Designing a minibinder against a Streptomyces Imm10 protein

The target was an Imm10 family immunity protein from an unclassified Streptomyces. Its binding site was a surface of beta strands bordered by loops and helices, with hydrophobic side chains lying among polar and charged ones.

Target sequence: MSESRQWEVRTVTSSPNVPDDCFVVGISEDTEGSERYFIFQSRLSAPSAQARRLEMDSYCTVTESGDVNYGGLENVVITPASITLYFNEEAVEELSLSGRRVTLGLAPEVDVPLLVSGLRKVLFYGNAEKHPRFHDPFEEG

Starting sequence of the 81-residue minibinder: EELEKAPKVLRMFKLLGSSIPFVISKILDDLDEDMKPGDEYIASYIREIDGLYIEFRIKVEKLSSGKVKLKLLSAEIVKPQ

Co-folded model of the target and the binder:
Amino acid sequence: MSESRQWEVRTVTSSPNVPDDCFVVGISEDTEGSERYFIFQSRLSAPSAQARRLEMDSYCTVTESGDVNYGGLENVVITPASITLYFNEEAVEELSLSGRRVTLGLAPEVDVPLLVSGLRKVLFYGNAEKHPRFHDPFEEG
Amino acid sequence: EELEKAPKVLRMFKLLGSSIPFVISKILDDLDEDMKPGDEYIASYIREIDGLYIEFRIKVEKLSSGKVKLKLLSAEIVKPQ
């Protein structure tokens, strides 16, 4: 399947929303969210017993098509200029992706440390069986 | 008035991040344990956020694997009622 860069991230958000008990990291092609995006989100509090029973006890991924998938990332690789997301087969189907490997450019104005910090928080929420492998340029720190 | 002039979709990016946990909680409370593979329905929830009323419509589907799949169908500004 194609490994070509699909689009360029120009907007990164990473913030808690305490009233709604969630933490959100968004990466978006534009500043208004009207084009392509990925949103990764988790709760702030531990998963409930019901969430664990239904396997909704990890972060989830939401796309501009409205598709939702829980815990489908296998690997995340971030460089100063790109982010590559490796999804399992279930996530490719559920998120209507063209392939398991999604490579996105990071525009020069993107705050890469913020992105790394946010993703390490959101993607490692809850069910450890769903945590991806994670590689970033600041890992050796 | 500044909110009325803001592009609708700018707020959707942030609203999805806070609204999906809320909608999932409501869906989990209402989930029918006897739902069979292939069954589906559309849930609708209205939230007031920053002076705007947003209607979220979500498809809830029971898959053959036994998983419950969610899909956000729309998030539209609506008139209060």
């Amino acid at each position: 399947m194609s490994e070509s860069r699909q689009w360029e991230v120009r907007t990164v958000t990473s913030s808690p929303n305490v009233p709604d008990d969630c933490f959100v990291v968004g990466i978006s092609e534009d500043t208004e969210g009207s084009e392509r995006y990925f949103i990764f989100q988790s709760r702030l509090s531990a998963p409930s017993a019901q969430a664990r029973r239904l396997e909704m006890d990890s972060y989830c991924t939401v796309t501009e098509s409205g598709d939702v998938n829980y815990g489908g990332l296998e690997n995340v690789v971030i460089t100063p200029a790109s982010i590559t997301l490796y999804f399992n087969e279930e996530a490719v189907e559920e998120l209507s992706l063209s392939g398991r490997r999604v490579t996105l450019g990071l525009a020069p104005e993107v705050d890469v440390p913020l992105l790394v910090s946010g993703l390490r928080k959101v993607l490692f929420y809850g069910n450890a069986e769903k945590h991806p492998r994670f590689h970033d340029p600041f890992e050796e720190g | 008035e500044e909110l009325e002039k803001a592009p609708k979709v700018l707020r959707m990016f942030k609203l999805l991040g806070s609204s999906i946990p809320f909608v999932i909680s409501k869906i989990l409370d209402d989930l029918d344990e006897d739902m069979k593979p292939g069954d589906e329905y559309i849930a609708s929830y209205i939230r007031e956020i920053d002076g705007l009323y947003i209607e979220f419509r979500i498809k809830v589907e029971k898959l053959s694997s036994g998983k419950v799949k969610l899909k956000l169908l729309s998030a539209e500004i609506v008139k209060p009622q």

None of these binders was made or tested; all structures and binding effects are predictions.

The binder's first helix lay across the site, while its third strand met the target around Gly66 and Asp67. A script chose the swaps, and each variant was built on the best design so far and compared with it.

The first variant combined L10H and F13Q in the first helix, and predicted binding was essentially unchanged. The binder's Phe13 had rested on a broad patch including the target's Thr13, Tyr37 and Ile39. Glutamine found no lasting partner there, and position 10 had none before or after. The binder shifted and made new contacts, which may have compensated.

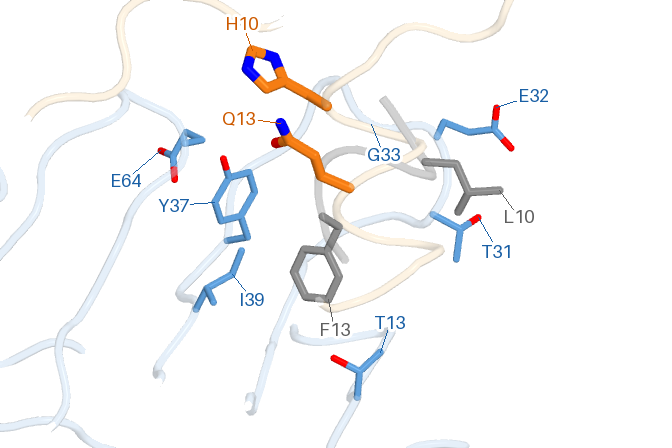
F13Q and L10H near target Thr13, Tyr37 and Ile39, with old side chains in gray, new ones in orange and target residues in blue. The close-ups each come from a single predicted structure, whose polar contacts are dashed; the text counts only contacts that most of the models share.

With I20V, I24L and L72Y, the design scored about level with the start. The two helix positions lost their hold on the target's Gln41 and Tyr70. In the third strand, Tyr72 kept the hydrogen bond to target Gly66, a link between backbones that needs no particular side chain.

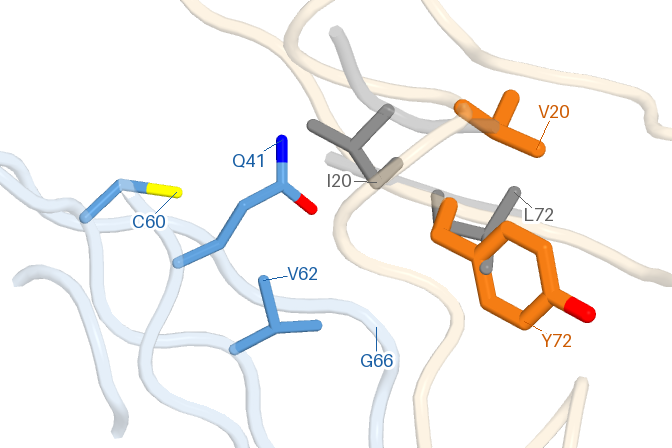
L72Y and I20V beside target Gln41, Val62 and Gly66.

V9R, F13Y and K67Y together lowered predicted affinity. The binder's Val9 had lain against target Glu32 and Gly33, Phe13 had covered the strand patch, and Lys67 had paired with target Glu90 and Glu94. This variant could not be placed reliably, so crowding and lost charge pairing were only possible explanations.

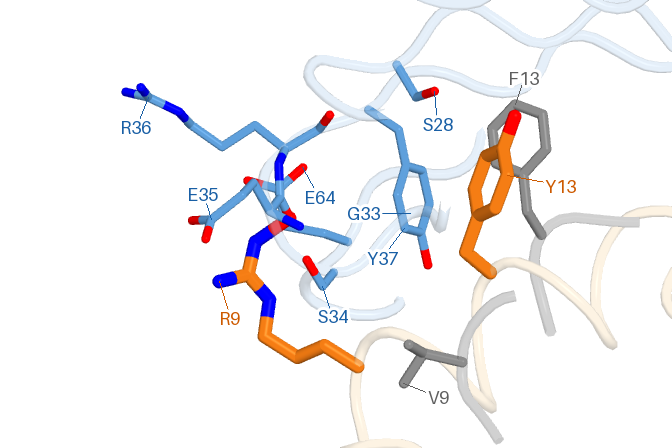
F13Y and V9R with target Ser28, Gly33 and Tyr37.

F13H with L28Q made little difference to predicted binding. Histidine covered less of the patch than phenylalanine but hydrogen-bonded to the target's Thr13, perhaps an even trade. The binder's Gln28 stayed against target Gln50, though the backbone hydrogen bond to it and the contact with target Leu54 disappeared.

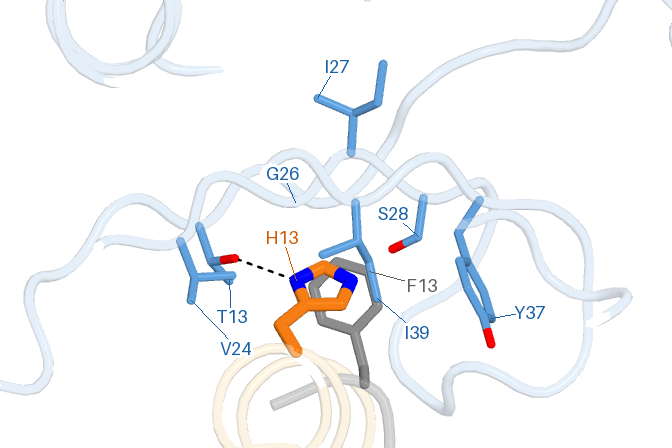
F13H among target Thr13, Gly26, Tyr37 and Ile39.

Next came S18K and I20S, which also left predicted affinity about where it was. The binder's Ser18 had sat against target Asp20, and its Ile20 against target Gln41. In a shifted pose, both replacements only grazed those partners, and the lysine formed no salt bridge despite the nearby acid.

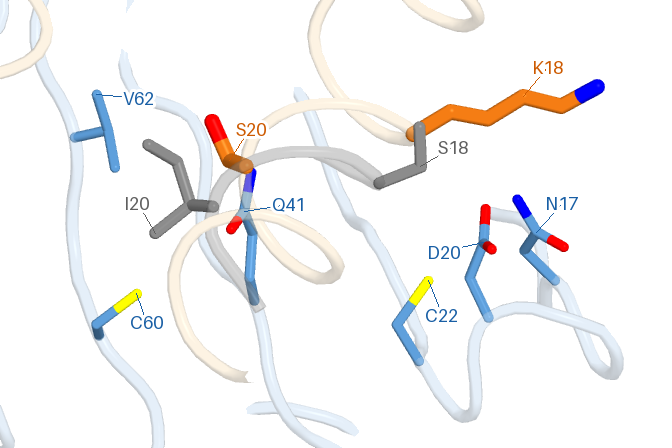
S18K and I20S near target Asn17, Asp20 and Gln41.

The variant carrying E1M and P21L scored above the start. Position 1 had no lasting contact in either form. The binder's Pro21 had touched target Cys22, Gln41 and Arg43; leucine exchanged Cys22 for Ser42 and kept the backbone hydrogen bond to Arg43. Leucine offers more nonpolar surface and usually suits a helix better than proline, a plausible reason for the gain, although the swaps were not separated. Both were carried forward.

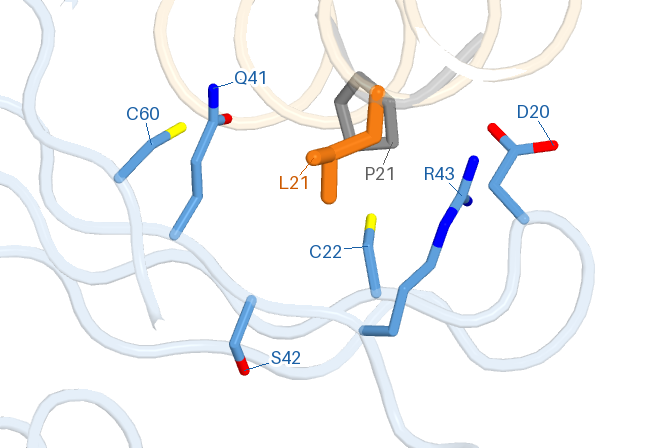
P21L beside target Cys22, Gln41, Ser42 and Arg43.

L21P and D34N brought a predicted loss against this new best. The restored proline no longer engaged the target's Ser42 or Arg43, the pose moved, and the binder's Val9 slipped off target Thr11, Thr31 and Glu32. Since position 34 made no steady contact either way, proline was the likelier cause.

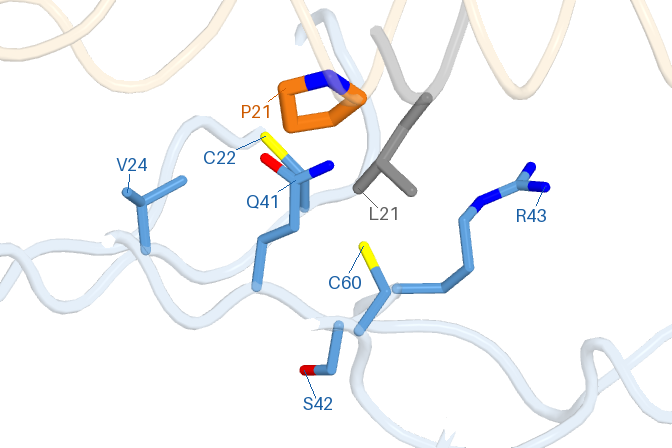
L21P with target Cys22, Gln41, Ser42 and Arg43.

When F22E was paired with L28Y, predicted affinity fell sharply. Position 22 only brushed the target's Arg43, even as a glutamate. The binder's Leu28 had nestled among target Gln50, Ala51 and Met56, whereas the larger tyrosine lay against Leu54 and Met56. Salt bridges to target Asp20 and Glu55 also vanished, suggesting a disturbance that spread beyond the swapped positions.

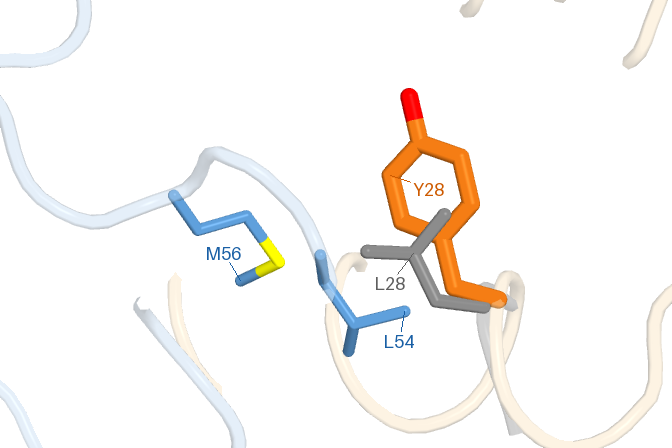
L28Y near target Leu54 and Met56, with the old binder laid onto the new pose.

L16Y with L21I scored below the best design so far. The binder's Leu16 had made a hydrophobic contact with target Ile39, which tyrosine did not keep. Its Ile21 retained leucine's partners and added target Cys22. The contacts therefore pointed toward position 16, although isoleucine's branching near the backbone may also have suited the helix less well.

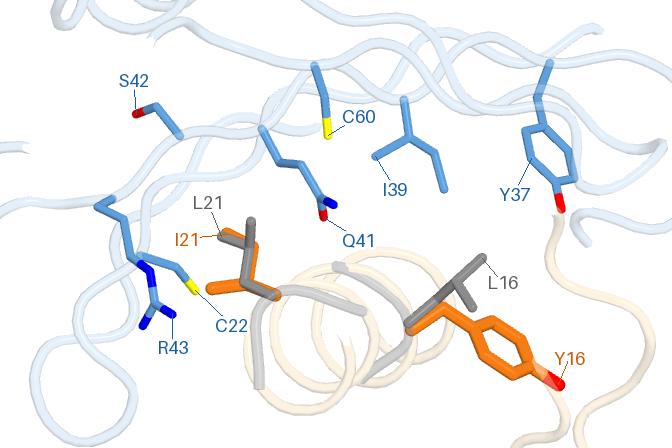
L21I and L16Y alongside target Cys22, Ile39, Gln41 and Arg43.

Predicted binding was reduced by L16P and L21P as well. Position 16 left the target's Ile39, position 21 held only target Gln41, and the binder shifted, shedding contacts near the start of its helix. Proline lacks the amide hydrogen that helical hydrogen bonding needs, so two of them probably distorted this stretch.

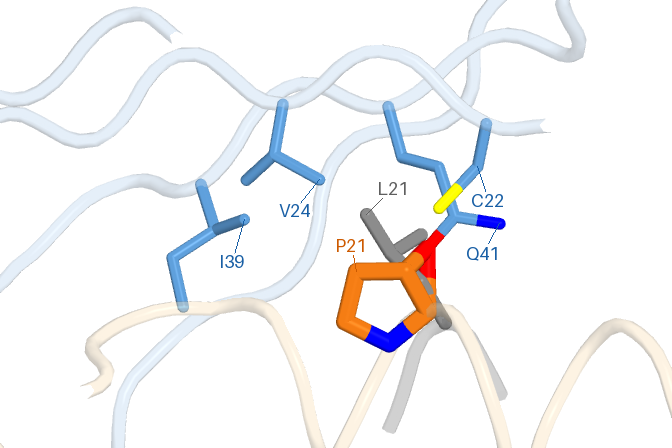
L21P near target Cys22, Val24, Ile39 and Gln41, with the old binder superimposed on the new pose.

In the third strand, K67P and K69N produced a large predicted loss. The binder's Lys67 had formed salt bridges with target Glu55 and Glu90, while proline merely skimmed target Leu54. Its Lys69 had only a glancing contact with target Glu94 to lose. Removing positive charge beside these acids could have mattered, as could placing proline in a strand.

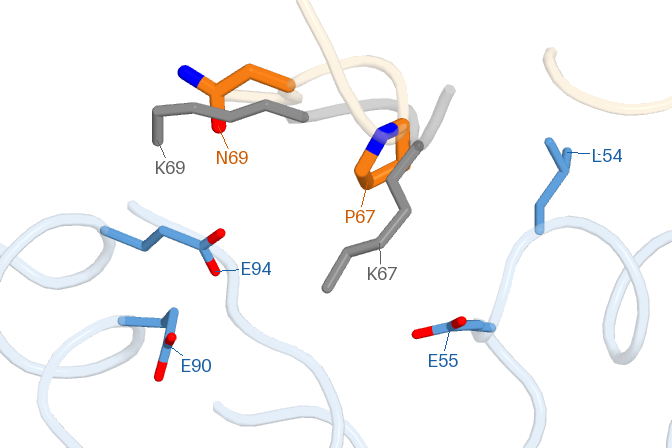
K67P and K69N with target Leu54, Glu55, Glu90 and Glu94.

A variant with L10T, K14Q and K69N scored about the same as the best design so far. The binder's Thr10 added a hydrogen bond to target Thr13, while positions 14 and 69 stayed marginal. That K69N was tolerated here cast suspicion on K67P in the previous variant. The binder's Lys67 also let go of target Glu55 here, so losing that bridge alone seemed insufficient to explain the earlier drop.

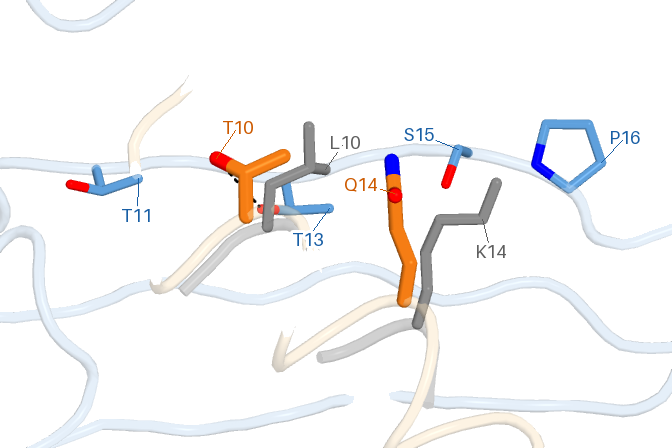
K14Q and L10T beside target Thr11, Thr13, Ser15 and Pro16.

K69L and L70G gave a much lower predicted affinity. The contacts explained little: the binder's Leu69 settled against target Glu94, and position 70 touched the target only lightly before and after. Glycine may have loosened the strand or left a hole in the binder's own core.

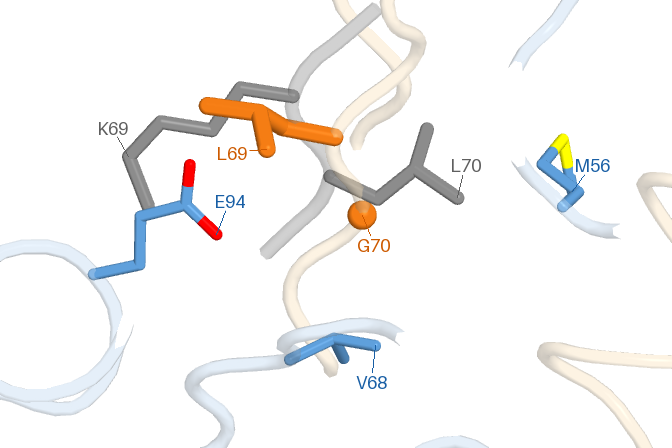
L70G and K69L near target Met56, Val68 and Glu94.

With D32E, E40I and I49V, predicted binding improved. The binder's Asp32 had lacked a stable partner, but glutamate, one methylene longer, hydrogen-bonded to target Gln50, formed a salt bridge with Arg53 and lay against Leu54. The binder's Glu33 also paired with target Arg53, and its Ser25 bonded to target Arg43. Positions 40 and 49 in the first strand stayed off the interface, so the added reach was the most visible explanation, though not an isolated one. All three swaps were kept.

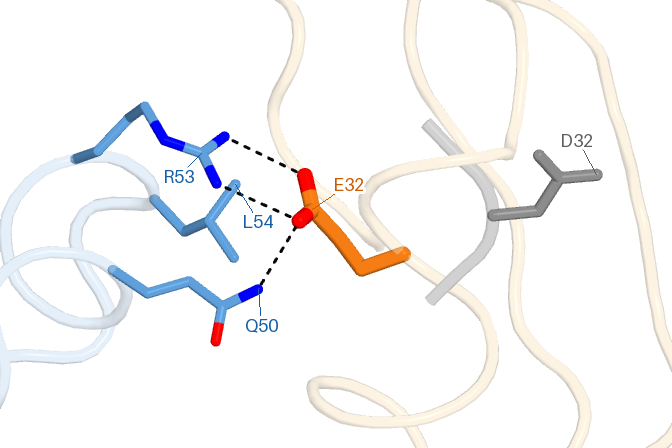
D32E with target Gln50, Arg53 and Leu54, the old binder overlaid on the new pose.

R47G and K71I reduced predicted binding. Each removed a salt bridge, one from the binder's Arg47 to target Asp20 and the other from its Lys71 to target Asp67. Neither replacement could pair with an acid, which fitted a preference for positive charge at one or both positions.

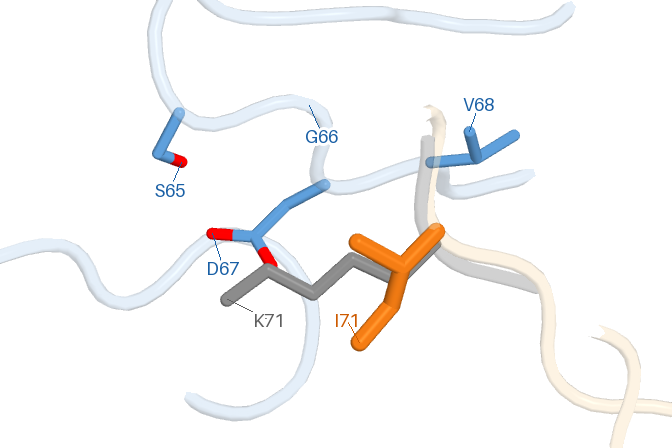
K71I beside target Ser65, Gly66, Asp67 and Val68.

The pair S19G and I42V yielded a predicted gain and was carried forward. Neither position held a steady target contact before or after. Elsewhere, the binder's Pro7 came against target Thr31, and its Lys8 formed a backbone hydrogen bond with that same residue. The smaller side chains may have let the binder settle differently, but the contacts did not show how.

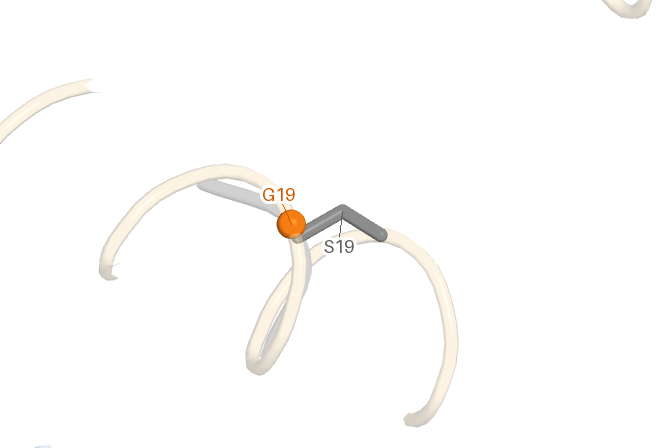
S19G, with no target residue close enough to be drawn.

V9A and D34N left predicted binding roughly unchanged. Alanine kept the backbone hydrogen bond to the target's Thr31 and the contact with Glu32, but gave up valine's packing on target Thr11, Ser28 and Gly33. Position 34 again had no partner. New hydrogen bonds elsewhere, to target Gln41 and Gln50, may have made up the difference.

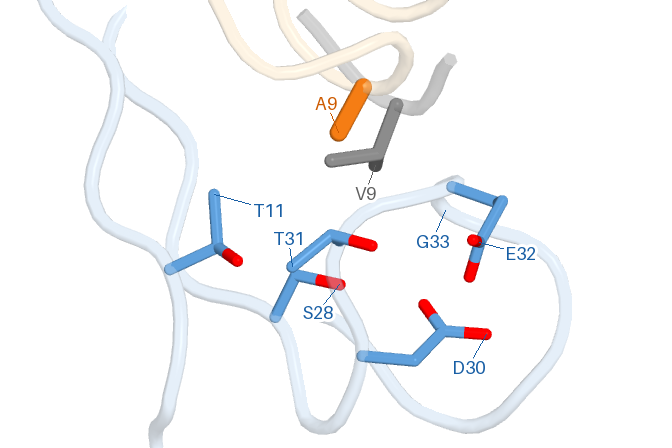
V9A among target Thr11, Ser28, Thr31, Glu32 and Gly33.

Combining V9A with I20L and K79E lowered predicted affinity. The binder's Ala9 behaved as before, Leu20 kept isoleucine's contact with target Val62, and position 79 stayed clear of the interface. However, the binder's Glu32 lost its hold on target Gln50, Arg53 and Leu54. That could account for the loss, though which swap caused it was unclear.

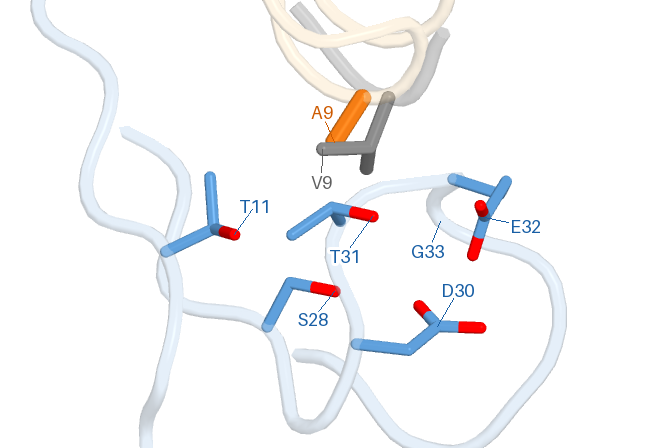
V9A shown with target Thr11, Ser28, Thr31 and Glu32.

The best design overall was thus the one that added S19G and I42V to E1M, P21L, D32E, E40I and I49V. It scored far above the start, and its interface was predicted with confidence.

Final sequence: MELEKAPKVLRMFKLLGSGILFVISKILDDLEEDMKPGDIYVASYIREVDGLYIEFRIKVEKLSSGKVKLKLLSAEIVKPQ

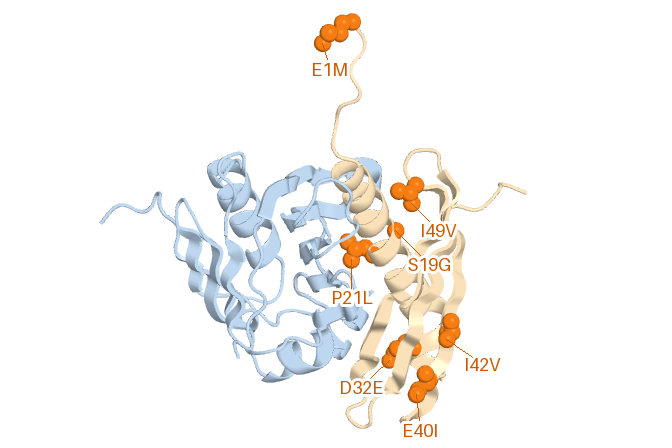
The whole final complex, with the target in pale blue, the binder in pale orange and side chains that differ from the start as orange spheres.

For this target, the predictions favored a helix with a nonpolar face laid across the strands. The binder's Leu16 sat on target Ile39, and its Leu21 on target Gln41 and Ser42, and every variant that replaced either leucine scored lower. The binder's Val9 and Phe13 covered broad patches, yet some variants replaced them without a predicted cost, so extensive contact did not make a residue essential.

Around that face, the predictions favored complementary charges with enough reach: glutamate at binder position 32 toward target Arg53, and basic side chains at 47, 67 and 71 toward target Asp20, Glu55 and Asp67. Backbone hydrogen bonds to target Thr31 and Gly66 completed the interface. They disfavored variants with proline at binder positions 16, 21 or 67, glycine at strand positions 47 or 70, or tyrosine in place of the leucines at 16 and 28. Because the swaps came in groups, each of these preferences remained an inference.